# Tuning an antibody against a GYD domain-containing protein

A lysine on one helix of our target, a GYD domain-containing protein, pairs with two aspartates of the starting antibody Fv, one from each chain. Nearby lie two methionines and a patch of alanines.

Target: MTTYIMLANWTDKGVHAVKDSPRRLDAAKKALKDMDGEFKSFFLTMGQYDIVAVYEAPDDAVAARFNLQLGMMGNIRTRTLKAFPEAAYREIINSLG

Starting design: VH: EVKLVESGGDLVKPGGSLKLSCAASGFTFSDYYMSWVRQTPDKRLEWVATIIPGSDLSYYPDSVKGRFTISRDNAKNTLYLQMSSLKSEDTAMYYCARGTEDDPGLIEYWGQGTTVTVSS VL: DIELTQSPSSLTVTAGEKVTMSCKSSQSEEEIAYGGNDATWYQQKPGQPPKLLIYWTSVRYSGVPDRFTGSGSGRDFTLTISSVQAEDLAVYYCQNAFLGLITFGAGTKLELK

Computed backbone of the complex, before any changes:
Amino acid sequence: MTTYIMLANWTDKGVHAVKDSPRRLDAAKKALKDMDGEFKSFFLTMGQYDIVAVYEAPDDAVAARFNLQLGMMGNIRTRTLKAFPEAAYREIINSLG
Amino acid sequence: EVKLVESGGDLVKPGGSLKLSCAASGFTFSDYYMSWVRQTPDKRLEWVATIIPGSDLSYYPDSVKGRFTISRDNAKNTLYLQMSSLKSEDTAMYYCARGTEDDPGLIEYWGQGTTVTVSS
Amino acid sequence: DIELTQSPSSLTVTAGEKVTMSCKSSQSEEEIAYGGNDATWYQQKPGQPPKLLIYWTSVRYSGVPDRFTGSGSGRDFTLTISSVQAEDLAVYYCQNAFLGLITFGAGTKLELK
């Protein structure tokens, strides 16, 4: 399981029907679960991004498919970071010798 | 002013190949979803290909997957549709279509179309 | 695969009459929840390409007269022309998209007596 951070903004379409956003999120959680992934955190944010979320997926191909499906619905535009949680970060640093 | 001008439609035999072009102007071409939509002789509209902005990634309905390839040249502001293994049911008016920057499902502008006839 | 069913297939009316046409989607409740649902309407006059008329179910595109009204919810969408004029002679197509896959209805042809 690999960790990803999703940074998202609503498009004009997404804002137009923004009251549907929680329903869209619940459906996205189910779609990701059907791909053997899982949302871990979700935040409505103020600033450069409207939404910040953390999710896990089995590999980069599943994460890419999920991100593309979200984008093609036209409600959000995302930027995604592949992330290493603290324990993995410590292992990576320790491996430098 | 947004302008989309298709070309390359022709009469071809079944099994043949053809490449359509669409010259685009009046907008930042690379920022937009672009699609091909065809209208068959019975006036039904059928989507056939979409290309994603800023990339070469494309997707298709099952009816044309493996036979049609959408592409674009952002330096020339030109959209292409390469068609191969043509069938009589591919006979149609082919439209160049511009989506938005974020939504392929909203076709804001249509060209005038170019006619493809597949006949023995 | 999503199917859009438009009805009626054709209408013949007198100028000034109100017309209503229907578009029904085959989307499941789950698909609607994930991607949302809306209808896009296009007008195609004889010898012309389609033109965008209504998007996001009810928003008129720039330059579209206010006699055109889109509405609907769930799987059921309508286009209403409050007082048909001669220049409204066209075929009207509804369109939906799900995960970037675009589907059109078969169209409703509007003719004047």

HC and LC mark the antibody's heavy and light chains, each numbered sequentially; residues without a chain label belong to the target. Structures and binding effects here are model predictions, so experiments might disagree. Each round makes replacements in the parent, the best design so far.

## Round 1

Does HC S55R + LC Y34W + LC Y61Q favour binding or disfavour it?

Prediction: It favours binding, and becomes the parent.

In CDR-L1, LC W34 keeps the tyrosine's contacts with A27, A28, A31 and M73 and adds L70, plausibly covering this nonpolar patch better. The other replacements make no lasting contact, though HC L57 now meets L68. No single replacement can claim the gain.

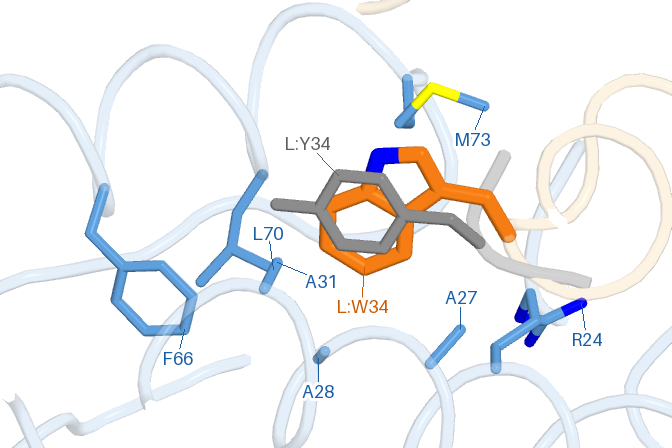
LC Y34W beside A27, A28, A31, L70 and M73, with the old side chain gray, the new orange and target residues blue. Dashes in these pictures mark polar contacts in a single prediction; a bond that most other predictions lack is treated as absent in the text.

## Round 2

Would swapping the parent for HC P104F + LC D38Y + LC L99I improve binding?

Prediction: No, it is a setback.

HC F104 adds a backbone hydrogen bond with M72, LC Y38 hydrogen-bonds to K13's backbone, and LC I99 adds M72 packing. Yet HC D102 loses T11 and LC W34 loses M73, which may outweigh the gains.

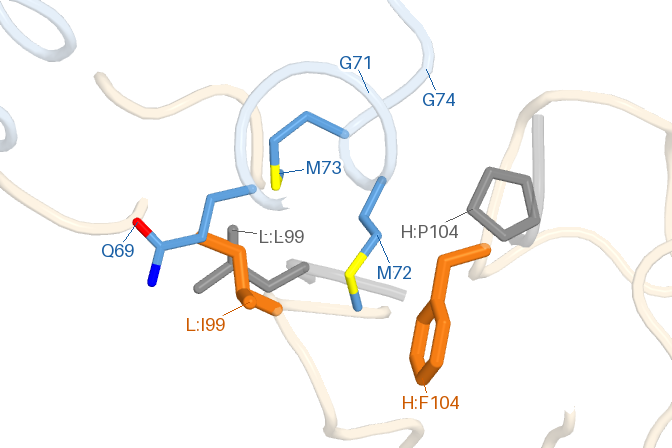
LC L99I + HC P104F near Q69, M72 and M73.

## Round 3

Does LC A33D + LC W56D + LC G100E improve binding?

Prediction: No, it makes binding far worse.

No reliable pose emerges. In the parent, LC W56 of CDR-L2 lies against D12, K13 and H16. Aspartate would remove that broad ring and could repel D12, though the other two new acids may contribute.

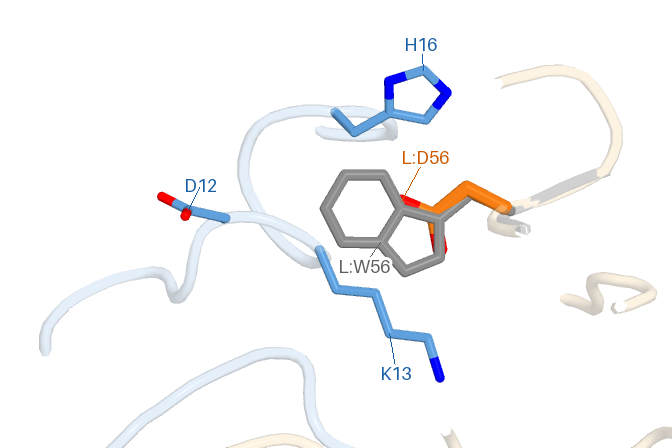
LC W56D, overlaid on the parent's pose, beside D12, K13 and H16.

## Round 4

Does HC L57V + LC G35H + LC W56H disrupt association with the target?

Prediction: Yes, severely.

The antibody cannot be placed with confidence. Histidine is aromatic but may be too small to stand in for LC W56. Shortening HC L57 beside L68, or crowding M73 with LC H35, could also hurt.

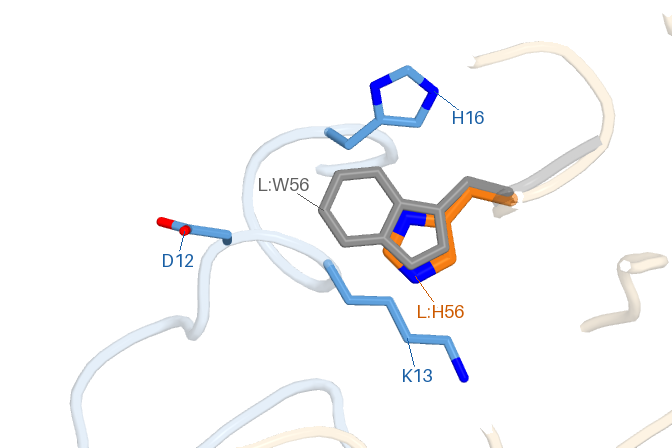
LC W56H, overlaid on the parent's pose, beside D12, K13 and H16.

## Round 5

How, does HC F29V + HC T100S change binding?

Prediction: It boosts binding, and both replacements carry forward.

Neither position, in CDR-H1 and CDR-H3 respectively, steadily touches the target before or after, so the contacts do not explain this gain.

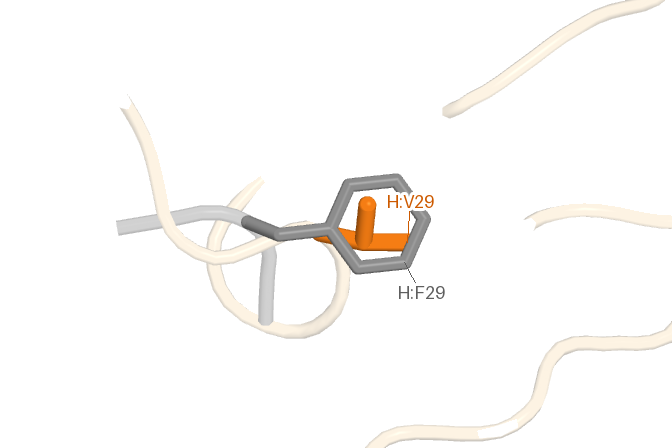
HC F29V, with no target residue close enough to draw.

## Round 6

Would we regret ordering HC Y33F + HC D102W + LC W34M + LC W56E?

Prediction: Probably; binding gets much worse.

The pose becomes uncertain. Two interface tryptophans disappear, along with the charge that pairs HC D102 with R77. Any of these losses could matter.

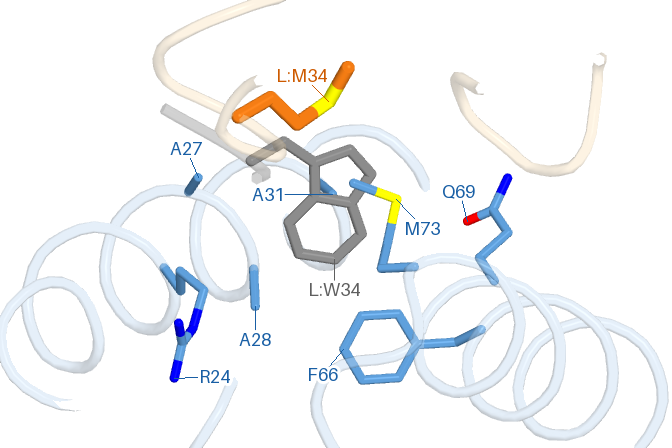
LC W34M, overlaid on the parent's pose, near A27, A28, A31 and M73.

## Round 7

Does HC D102H + HC P104I + LC A33L favour binding or disfavour it?

Prediction: It strongly disfavours binding.

Without a trustworthy pose, we reason from the parent's CDR-H3. Histidine lacks the negative charge HC D102 offers R77, and losing HC P104 may loosen the loop against M72.

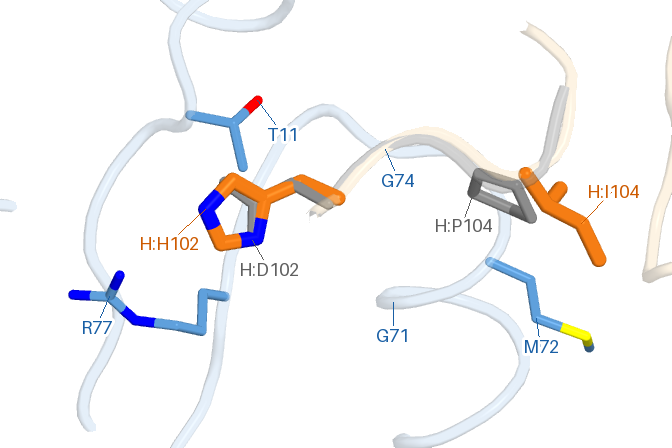
HC D102H + HC P104I near T11, M72 and R77.

## Round 8

Would trading the parent for HC P104L + LC F98V improve binding?

Prediction: No, it is a large setback.

In the parent, HC P104 rests on M72 and LC F98 on M73. Both replacements remain hydrophobic, yet no dependable pose results, suggesting that shape matters beside these methionines.

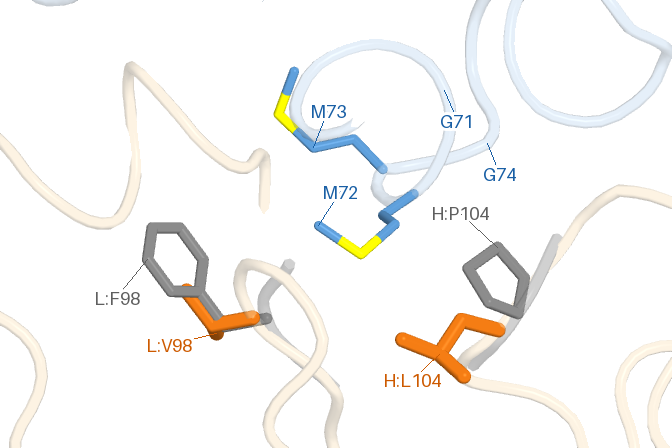
HC P104L + LC F98V near M72 and M73.

## Round 9

Does HC R55G + LC G36I + LC F98R improve binding?

Prediction: No, binding is far worse.

The complex is too uncertain to inspect. LC R98 would bring charge to a nonpolar contact with M73, while removing one glycine and adding another could reshape the loops.

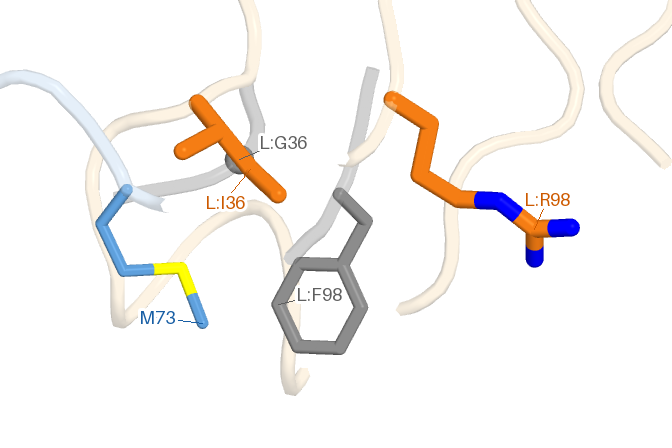
LC G36I + LC F98R, shown with M73.

## Round 10

Does HC P104I + LC L99Y disrupt association?

Prediction: Yes, greatly.

No convincing pose appears. Tyrosine may be too bulky where LC L99, in CDR-L3, fits against Q69 and M73, but the proline on M72 is also gone, so we cannot separate their effects.

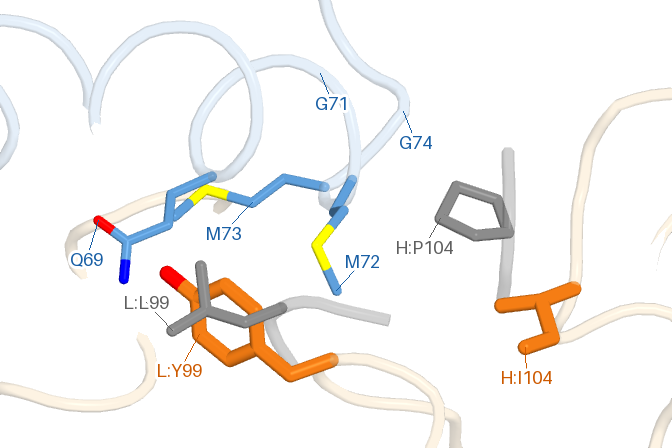
LC L99Y + HC P104I near Q69, M72 and M73.

## Round 11

Briefly, how does HC V29F + HC E101K + LC W34Y change binding?

Prediction: It erodes binding.

Two replacements undo earlier ones. LC Y34 hydrogen-bonds to Q69 but surrenders L70, perhaps a poor trade on a nonpolar patch. HC F29 makes no lasting contact, and HC K101 loses the glutamate's faint touch on R77.

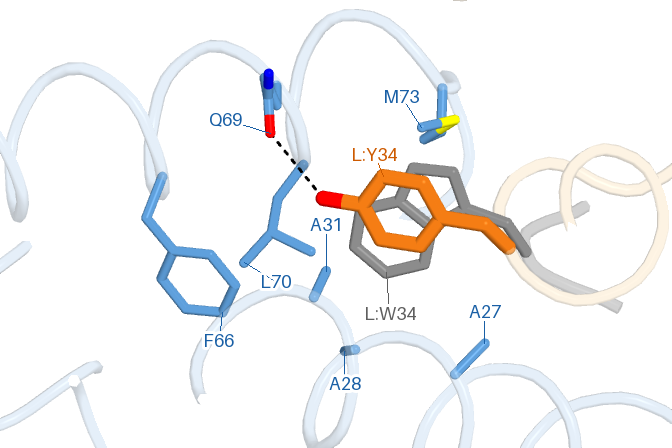
LC W34Y among A27, A28, A31, Q69, L70 and M73.

## Round 12

Would we regret ordering HC E101K + HC E108D?

Prediction: Not really; binding is about unchanged, and the parent stays.

HC E101 only grazes R77, and neither new residue holds a target contact. This tolerance suggests that the two reversions, more than HC E101K, lie behind round 11.

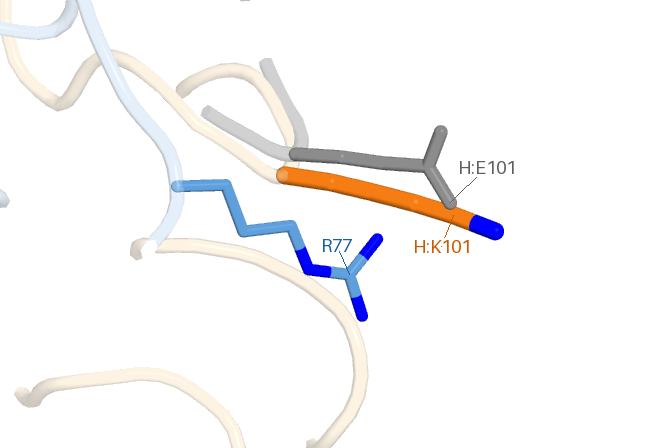
HC E101K, shown with R77.

## Round 13

Does LC D38E + LC V59R favour binding or disfavour it?

Prediction: It disfavours binding.

LC E38 keeps the aspartate's charge but loses its salt bridge with K13, so length appears to matter. LC R59 gains a hydrogen bond to H16, apparently too little compensation.

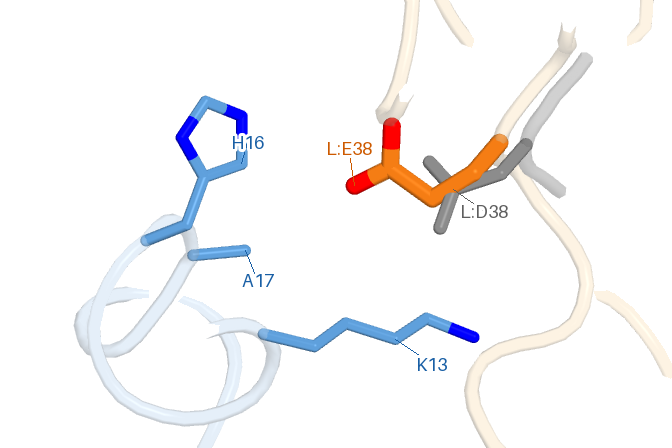
LC D38E beside K13, H16 and A17.

## Round 14

Would exchanging the parent for HC S58T + HC P104I + LC E30D + LC G36D improve binding?

Prediction: No, it is a major setback.

The pose is unresolved. Shortening LC E30 may break its salt bridge with K30, and LC D36 may strain CDR-L1. Losing HC P104 is again a suspect.

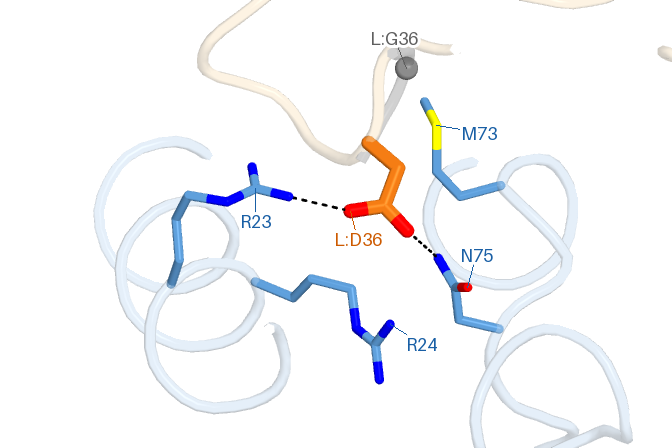
LC G36D, shown with R23, R24, M73 and N75.

## Round 15

Does HC D102Q + HC P104N + LC G35L + LC F98L improve binding?

Prediction: No, it worsens binding sharply.

No credible placement emerges. Glutamine cannot form the salt bridge with R77, and the rings resting on M72 and M73 both vanish, so the damage may be cumulative.

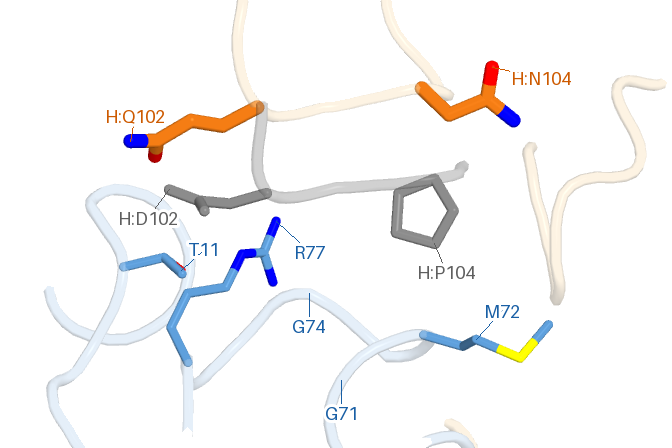
HC D102Q + HC P104N near T11, M72 and R77.

## Round 16

Does HC I52L + HC Y59L + LC A33Y + LC S58D disrupt association?

Prediction: No, it promotes association, and becomes the parent.

Where alanine merely brushes the target, LC Y33 lies against D20, R23 and R24 and hydrogen-bonds to R23. Its ring and hydroxyl plausibly suit these polar side chains. LC D58 adds a hydrogen bond to H16. HC L52 still skims L68 and HC L59 keeps M72, while LC F98 loses its packing on M73. Credit belongs to the set.

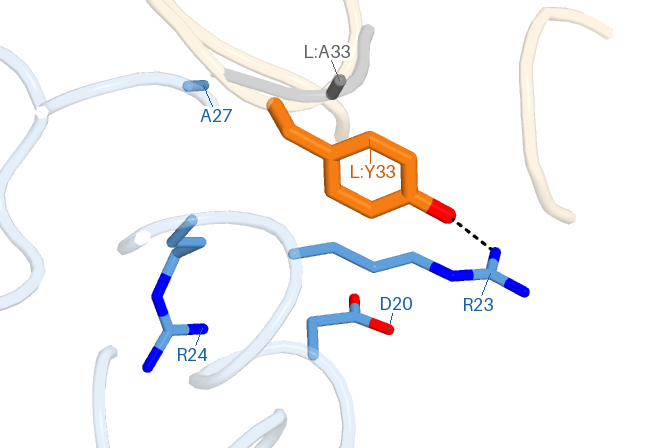
LC A33Y beside D20, R23, R24 and A27.

## Round 17

In short, how does LC E30Y + LC G100V change binding?

Prediction: It weakens binding.

LC Y30 contacts A27 and K30, and LC V100 and LC L99 both gain packing against M72. The salt bridge with K30 is lost, however, and may be worth more.

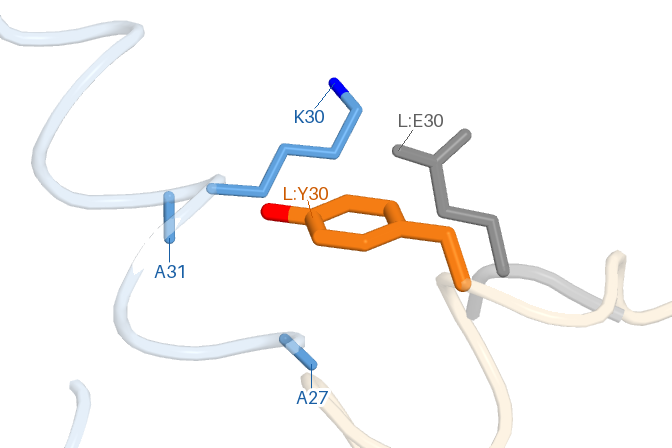
LC E30Y beside A27, K30 and A31.

## Round 18

Would we regret ordering HC D102E + LC D38N + LC G100R?

Prediction: Probably; binding gets far worse.

HC E102 still pairs with R77 but leaves T11, neutral LC N38 forfeits the K13 salt bridge, and HC L57 loses L68. These losses seem to outweigh new packing by LC R100 on M72 and HC P104 on M73.

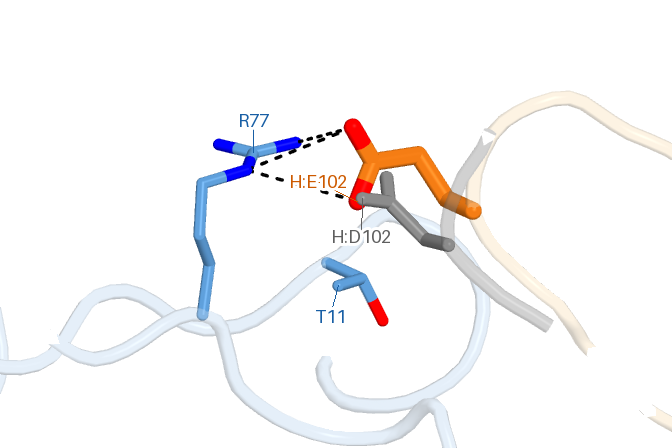
HC D102E beside T11 and R77.

## The final design

The best design comes from round 16 and carries the replacements of rounds 1, 5 and 16. Its predicted binding is far better than the start's, with a confidently modelled interface.

Final design: VH: EVKLVESGGDLVKPGGSLKLSCAASGFTVSDYYMSWVRQTPDKRLEWVATILPGRDLSLYPDSVKGRFTISRDNAKNTLYLQMSSLKSEDTAMYYCARGSEDDPGLIEYWGQGTTVTVSS VL: DIELTQSPSSLTVTAGEKVTMSCKSSQSEEEIYWGGNDATWYQQKPGQPPKLLIYWTDVRQSGVPDRFTGSGSGRDFTLTISSVQAEDLAVYYCQNAFLGLITFGAGTKLELK

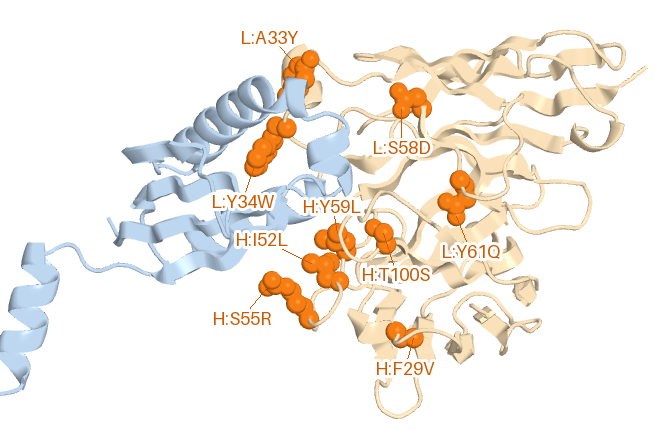
The whole final complex, target pale blue and antibody pale orange, with side chains that differ from the start as orange spheres.

## What does this target want?

The predictions favour acids of the appropriate reach opposite the target's basic residues: HC D103 and LC D38 at K13, HC D102 at R77, and LC E30 at K30.

They also favour large aromatics: LC W34 across the alanines, L70 and M73; LC W56 against D12, K13 and H16; and LC Y33 along D20, R23 and R24. LC D58 offers H16 a hydrogen bond. Nonpolar HC L57, HC L59, HC P104 and LC L99 cover L68, Q69, M72 and M73.

Since replacements always come in groups, individual roles remain inferences. Still, every variant replacing HC D102, HC P104, LC E30, LC D38, LC W56, LC F98 or LC L99 is predicted to bind worse. The predictions argue against shrinking the tryptophans, resizing the paired acids, or trading a salt bridge for extra packing.